# Fitting a minibinder to 3-alpha-hydroxysteroid dehydrogenase

A serine surrounded by valines offered a hydrogen-bonding partner on an otherwise greasy helix of the target, a bacterial 3-alpha-hydroxysteroid dehydrogenase. Beside that helix ran a beta strand with its backbone available for pairing, and beyond the strand lay another helix.

Target sequence: MLDVNLTGTMLGIKSVITPMIAAGGGSIINMSSIQGMRGTPGNHGYVASKWAIRGLTKSAALELAANNIRVNSLHPGMVRTPMTAHMPEDLVAAPMGRIADPVEVSTFVVFLASDESSFATGAEFVMDGGLITDVPHRV

Starting binder: MKALLRVLTQILEDLGGATMQILSWRNKDTGKLVVFFFVRSPNGDETVLMLEFDDDDDDDEVDVEVLDPDGNVKRKTISAN

The predicted pose of the binder on its target:
């Protein structure tokens, strides 16, 4: 029987981490955004929360490293979802010229959840088609 | 990890940016990879999805457990989308 303690979600990471420690390790992926690394006007609460995830990830990674529990943040750019379905893709000024498909996020999550990323903890993983690595400029 | 990829992709397509955390570990009793999805819907409801994945290369099916607010666990098996 798999017990999931929904009331323990507010009691936080401690309830989820206990089975990870018992298992000898695990992986935690905190979903952030490129808006956790840049400002966006008109969305103050969202931006602040996504920036905060970066610090929480690093603090948790350091606390849990001795338990072989890795903690990383993922920072997608624009992803094609029902919420974004009506947005023109050319509104995203990414160097790759498109937005991501959901499977492109999924493959990264699988990598971070697996032993293939066994030495990555406290890290920030950006997958945005090159968007925030550039310096804004006029063409 | 083909089944994990297909199920995760379906969750991301259906829920978009509602996924807040993804947590994984090995279940010591079954040897399967357990994956938790902590998801917050647009109306503010929080949902936990628990999935277990076989390492079998031919496994096209994934067991899913969804914990509702009343504490009931609903089980089903998911194949390819």
């Amino acid at each position: 029987m798999l017990d999931v303690n929904l009331t323990g979600t507010m009691l936080g990471i401690k309830s989820v981490i206990t089975p990870m420690i018992a298992a000898g390790g695990g992986s935690i992926i905190n979903m952030s955004s490129i808006q956790g690394m840049r400002g966006t006007p008109g969305n103050h609460g969202y931006v602040a929360s996504k920036w905060a995830i970066r610090g929480l990830t690093k603090s948790a990674a350091l606390e849990l490293a001795a338990n072989n529990i890795r903690v990383n943040s993922l920072h997608p750019g624009m992803v094609r979802t029902p919420m974004t379905a009506h947005m023109p893709e050319d509104l995203v000024a990414a160097p790759m010229g498109r937005i991501a498909d959901p499977v492109e996020v999924s493959t990264f999550v699988v990598f971070l959840a697996s032993d293939e990323s066994s030495f990555a903890t406290g890290a920030e993983f950006v997958m945005d088609g090159g968007l925030i690595t550039d310096v804004p400029h006029r063409v | 990890m083909k089944a994990l990829l297909r199920v995760l992709t379906q969750i991301l397509e259906d829920l978009g940016g509602a996924t807040m955390q993804i947590l994984s570990w090995r279940n010591k009793d079954t040897g399967k990879l357990v994956v938790f999805f902590f998801v917050r819907s647009p109306n503010g409801d929080e949902t936990v999805l628990m999935l277990e994945f076989d390492d079998d290369d031919d496994d096209d099916e994934v067991d899913v457990e969804v914990l509702d607010p009343d504490g009931n666990v609903k089980r089903k098996t998911i194949s390819a989308n």

The 81-residue binder laid its first helix across that serine, Ser106, and paired its first strand with target Ser27, Ile29 and Met31. Each mutant was compared with the parent sequence, meaning the best design up to that point. All structures and binding effects here were computed, and none was measured in a lab.

## 1. L12I/K28R/P69A

Predicted affinity held steady with L12I/K28R/P69A. In the binder's helix, Ile12 kept leucine's contacts with target Val105 and Ser106 and added Pro102. In the loops, binder Arg28 hydrogen-bonded to the backbone of target Ala23, while position 69 stayed off the interface. Small losses elsewhere may have offset these gains, and the swaps were dropped.

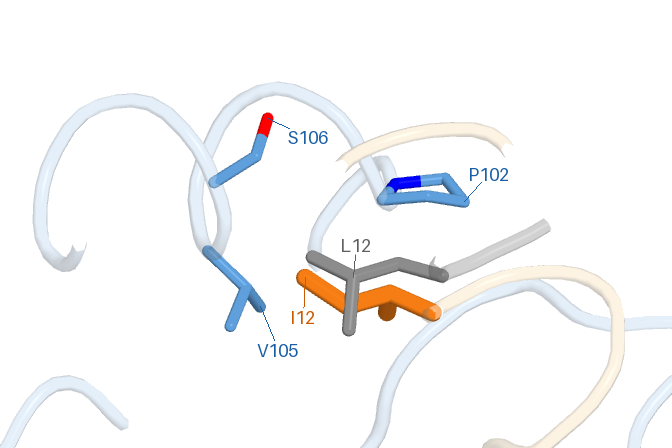
L12I beside target Pro102, Val105 and Ser106, with the old side chain gray, the new one orange and target residues blue. Dashes in these pictures mark polar contacts in a single prediction; the text goes by what most predictions agree on, which may be fewer bonds.

## 2. E52G/V73L

The pair E52G/V73L was expected to hurt binding. Neither strand position had a lasting contact with the target before or after, so the contacts do not explain the result. Glycine may have loosened the binder's own sheet.

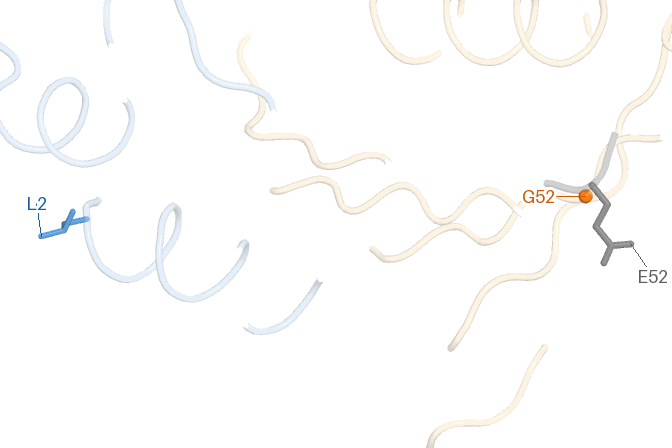
E52G, shown with target Leu2.

## 3. M20L/Q21H

With M20L/Q21H, predicted affinity rose. On the binder's pairing strand, Leu20 kept the backbone hydrogen bond to target Met31 and also nestled against that residue. His21 preserved glutamine's hydrogen bond to target Asn30 while reaching Ile13, which binder Phe38 now touched too.

Extra nonpolar contact around an intact strand pairing probably helped, though neither swap was tested alone. This mutant became the parent sequence.

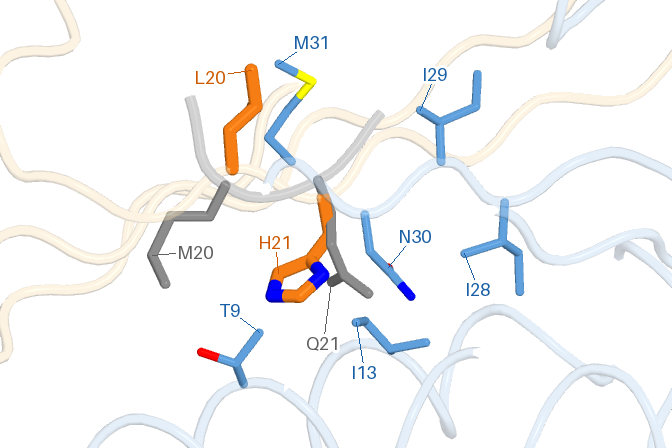
M20L and Q21H among target Ile13, Ile29, Asn30 and Met31.

## 4. L8R/E13D/F36Y

Predicted affinity fell for L8R/E13D/F36Y. Binder Arg8 still lay against target Ser106 and Val109, but brought a charge to a largely hydrophobic patch. The shorter Asp13 lost glutamate's contact with target Pro102, while Tyr36 stayed on target Val16. Either helix swap could have contributed.

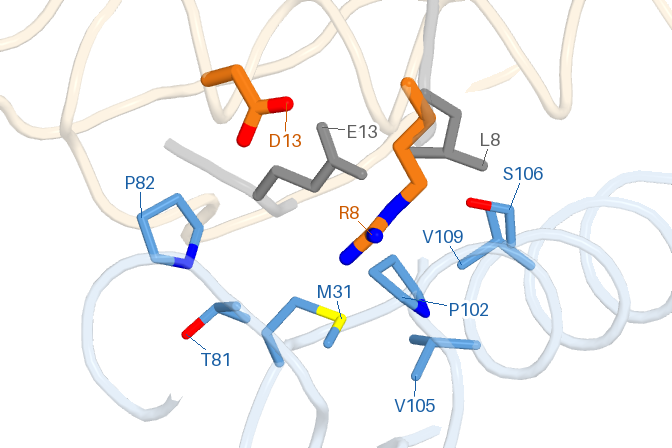
L8R and E13D near target Pro102, Ser106 and Val109.

## 5. L20M/S24F/F38G

L20M/S24F/F38G lowered predicted affinity. Binder Met20 kept leucine's contacts, and Phe24 added target Ile29, Val109 and Ala113. On the binder's second strand, however, Gly38 gave up the ring that had covered target Gly12, Ile13 and Val16. Uncovering that patch was a plausible cost.

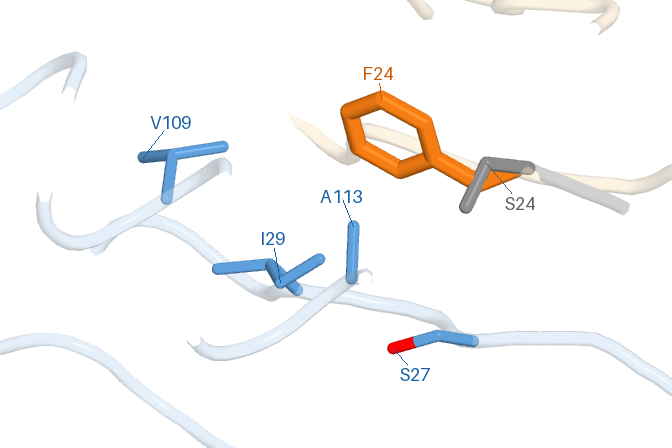
S24F with target Ser27, Ile29, Val109 and Ala113.

## 6. S24V/R40F

Combining S24V/R40F was expected to hurt. Binder Val24 retained the backbone bond to target Ser27 and gained Ala113, while Phe40 traded arginine's contact with target Asn5 for Gly8 and Thr9. The added nonpolar contact did not pay off, and the contacts leave the reason unclear.

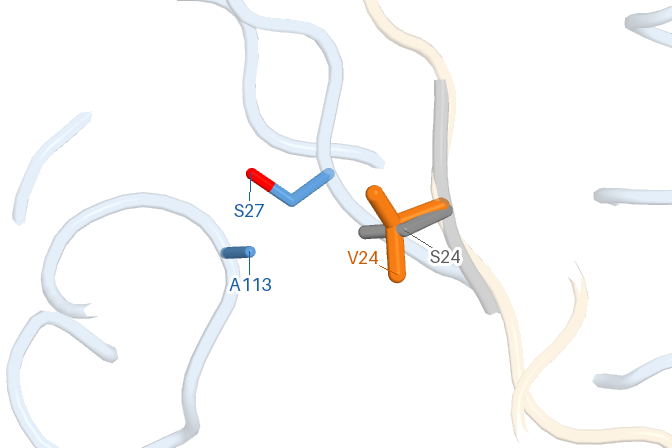
S24V next to target Ser27 and Ala113.

## 7. M1K/L8Y/L12F

Predicted affinity fell sharply with M1K/L8Y/L12F. Binder Lys1 lost methionine's faint contact with target Val110. Tyr8 left target Ser106 and reached Val110, and Phe12 extended to target Val109. Two aromatic rings in place of leucines may have crowded the seam between the helices. Binder Leu20 also stopped resting against target Met31.

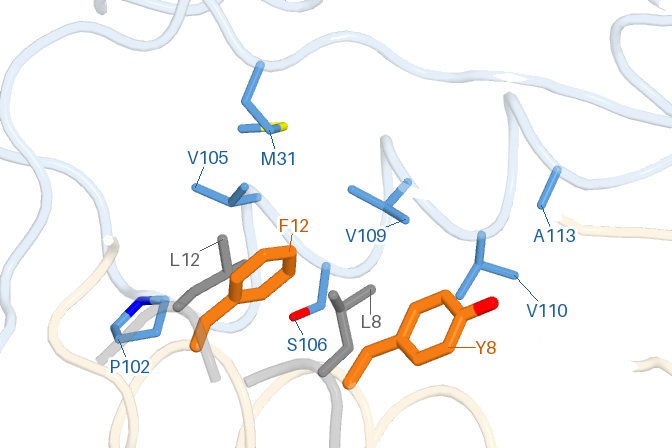
L8Y and L12F facing target Val105, Ser106, Val109 and Val110.

## 8. L12Y/A18L/E46F

The mutant L12Y/A18L/E46F was predicted to bind more weakly. Binder Tyr12 reached target Val79, Thr81 and Pro102, but both it and binder Leu8 lost Ser106, suggesting that the ring unseated the helix. Loop residue Leu18 found no steady partner, and Phe46, on the third strand, settled against target Gly8.

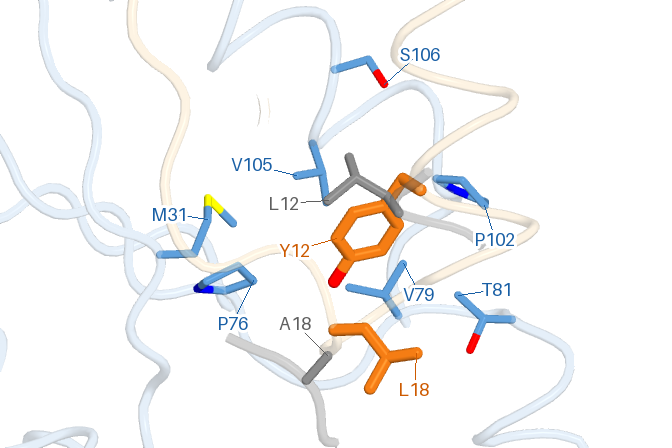
L12Y and A18L with target Val79, Thr81, Pro102 and Ser106.

## 9. L12N/S24G/W25L

A large drop in predicted affinity followed L12N/S24G/W25L, and the binder shifted on the target. Polar Asn12 let go of target Val105 and Ser106, although Gly24 kept its backbone bond. Binder Trp25 had spanned target Val16, Pro19, Met20 and Ala23, whereas leucine reached only Met20 and Leu2. Hydrophobic cover was probably stripped from both target helices at once.

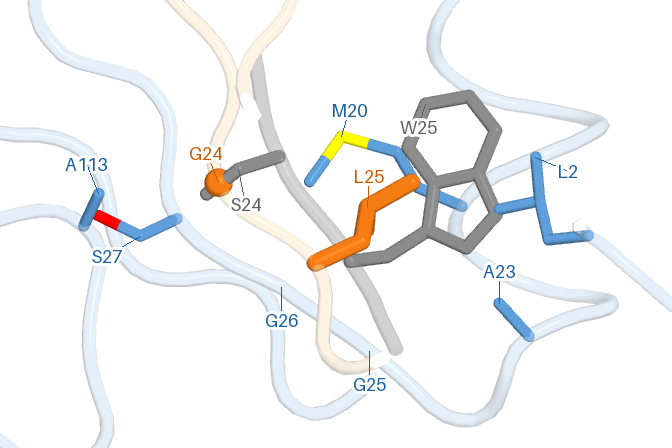
S24G and W25L near target Leu2, Met20, Ala23 and Ser27.

## 10. T19Y/S24K/W25V

T19Y/S24K/W25V was expected to hurt badly. Along the binder's pairing strand, Tyr19 gained target Met31 and Lys24 gained target Ala113. Val25, however, retained only target Met20 from tryptophan's broad footprint, again suggesting that a small aliphatic side chain could not cover this patch.

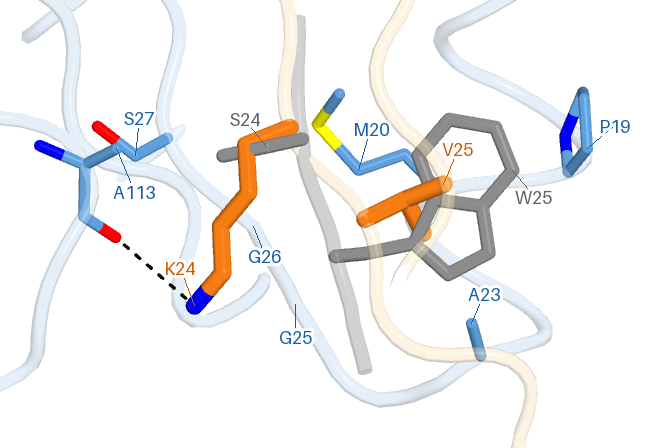
S24K and W25V with target Pro19, Met20, Ala23 and Ala113.

## 11. T9I/H21T

Predicted affinity declined with T9I/H21T. In the binder's helix, Ile9 gained target Val103 but lacked the hydroxyl that had bonded to Ser106. Thr21 still hydrogen-bonded to target Asn30, without histidine's snug fit against it and Ile13. Either loss could have mattered.

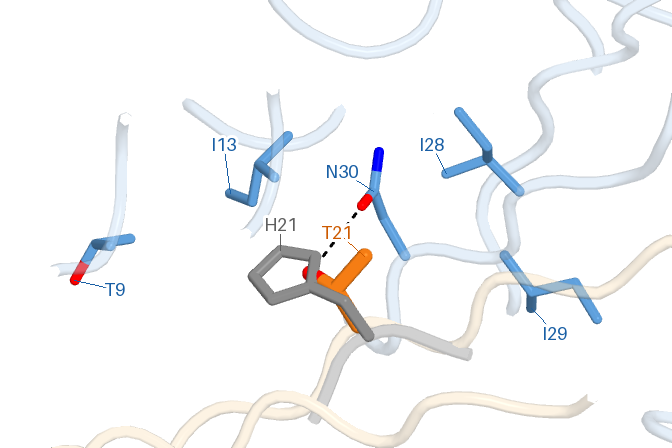
H21T beside target Thr9, Ile13 and Asn30.

## 12. L23E/F38Y

For L23E/F38Y, predicted affinity fell steeply. Binder Glu23 lost target Ile13 and sat among Val16, Met20 and Ile28, where burying a carboxylate was probably costly. Tyr38 hydrogen-bonded to target Ser15 but surrendered Ile13 and Val16. Nearby, binder His21 lost its bond to target Asn30.

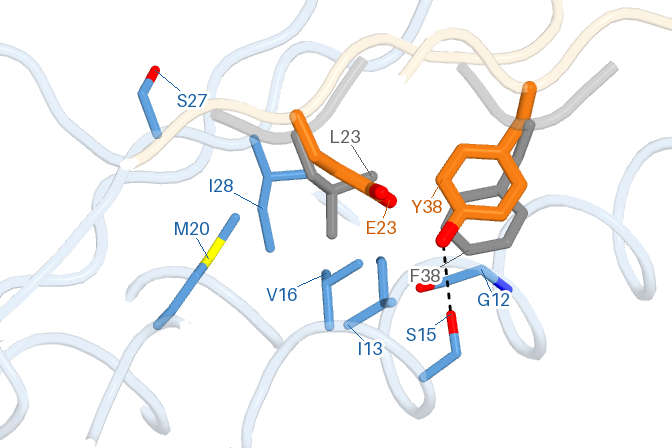
L23E and F38Y among target Ile13, Ser15, Val16, Met20 and Ile28.

## 13. L5F/S24L/E46S

The swaps L5F/S24L/E46S were expected to hurt considerably. Binder Phe5 touched the same target residues as leucine, Leu24 leaned on target Ser27 and Ala113, and Ser46 lost a glancing contact with target Gly8 and Thr9. Binder His21 and Phe38 both slipped off target Ile13, so added bulk may have displaced the sheet.

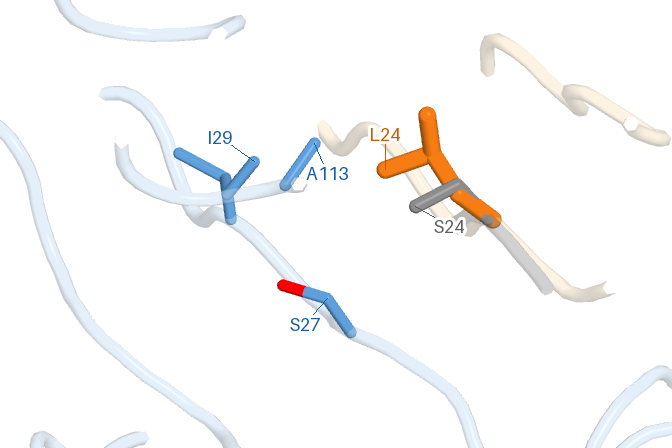
S24L with target Ser27, Ile29 and Ala113.

## 14. L12Y/S24W/R40T

Predicted affinity went down with L12Y/S24W/R40T. Binder Tyr12 again reached target Val79 and Thr81, and again both it and Leu8 lost target Ser106, supporting the idea of an unseated helix. Trp24 added target Ala113, while Thr40 exchanged contact with target Asn5 for a hydrogen bond to Thr9.

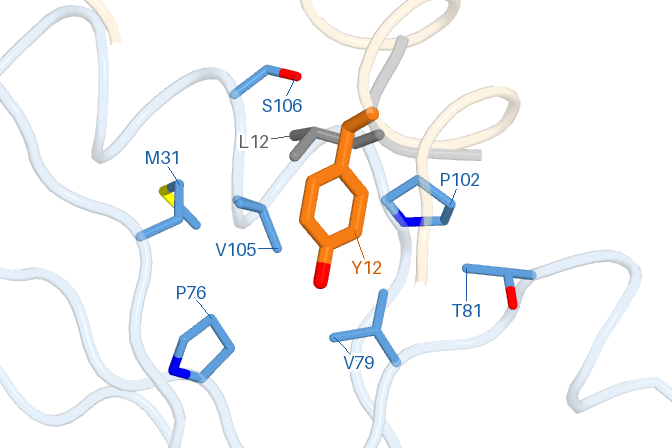
L12Y near target Val79, Thr81, Val105 and Ser106.

## 15. L5R/L23V/S79P

L5R/L23V/S79P was expected to help. Binder Arg5 kept target Ser106 and Thr107, traded Val110 for Val103 and made a backbone hydrogen bond to Ser106, as binder Thr9 lost its own. Binder Met1 took over Val110.

Val23 gave up target Val16 but stayed against Ile13, Met20 and Ile28, keeping that patch nonpolar. Position 79 remained off the interface. No single swap could be credited, and all three entered the parent sequence.

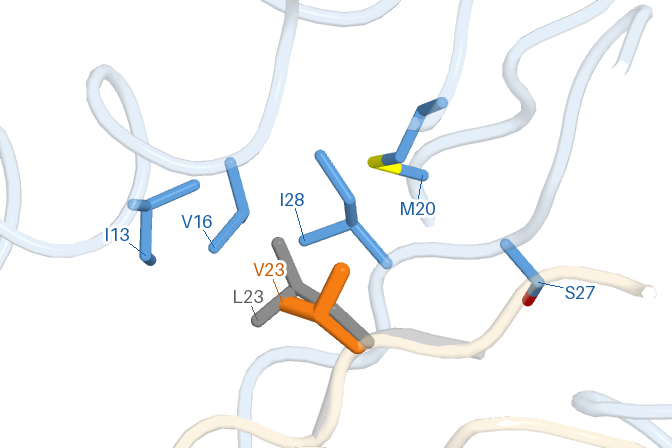
L23V among target Ile13, Val16, Met20 and Ile28.

## 16. H21Q/W25Y/E46V

H21Q/W25Y/E46V left predicted affinity essentially unchanged. Binder Gln21 kept target Ile13 and Asn30 and bonded to the backbone of target Thr9, while Val46 lost target Gly8. Tyr25 missed target Val16 but still covered Pro19, Met20 and Ala23, suggesting that another aromatic ring could serve there. The parent sequence was retained.

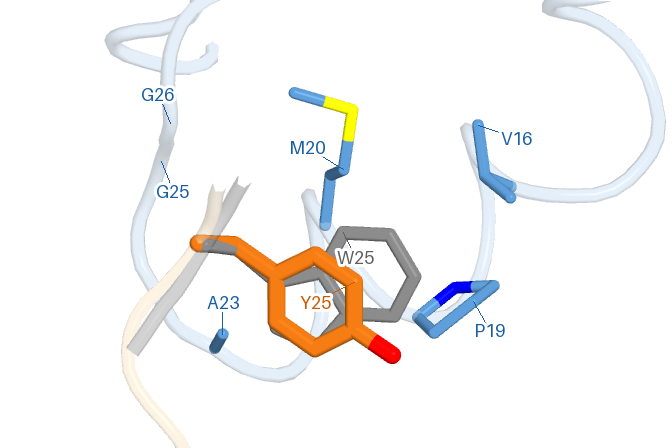
W25Y beside target Val16, Pro19, Met20 and Ala23.

## The resulting design

The best design carried L5R/M20L/Q21H/L23V/S79P. Its interface was confidently modelled, and it was predicted to bind far better than the starting binder.

Final sequence: MKALRRVLTQILEDLGGATLHIVSWRNKDTGKLVVFFFVRSPNGDETVLMLEFDDDDDDDEVDVEVLDPDGNVKRKTIPAN

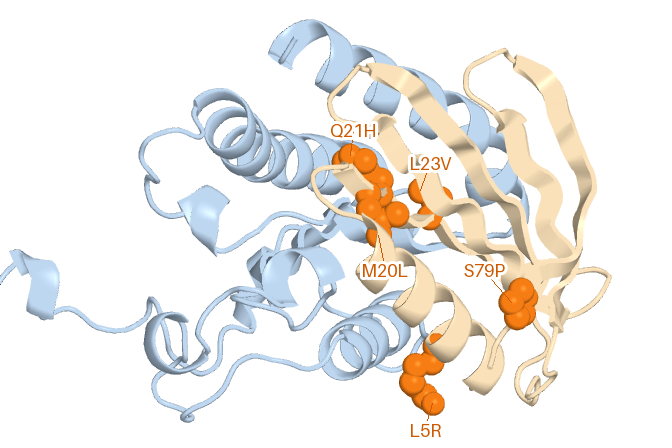
The final complex, with the target pale blue, the binder pale orange and side chains that differ from the start as orange spheres.

## What this target wants from a binder

The predictions favored a strand whose backbone paired with target Met31, Ile29 and Ser27 through binder positions 20, 22 and 24. Its preferred side chains were aliphatic at 20, 22 and 23, histidine or glutamine at 21, and aromatic at 25. On the neighboring strand, binder Phe38 covered target Gly12, Ile13 and Val16.

On the binder's helix, the predictions favored Leu8 and leucine or isoleucine at 12, with Thr9 hydrogen-bonding to target Ser106. Arginine was accommodated at 5.

Because swaps always came in groups, the warnings are inferences. The predictions disfavored designs with aromatic or polar residues at binder positions 8 and 12, a charge at 23, a smaller aliphatic residue at 25, or glycine or tyrosine at 38. Every mutant that replaced binder Ser24 also lost predicted affinity, even when the new side chain touched more of the target.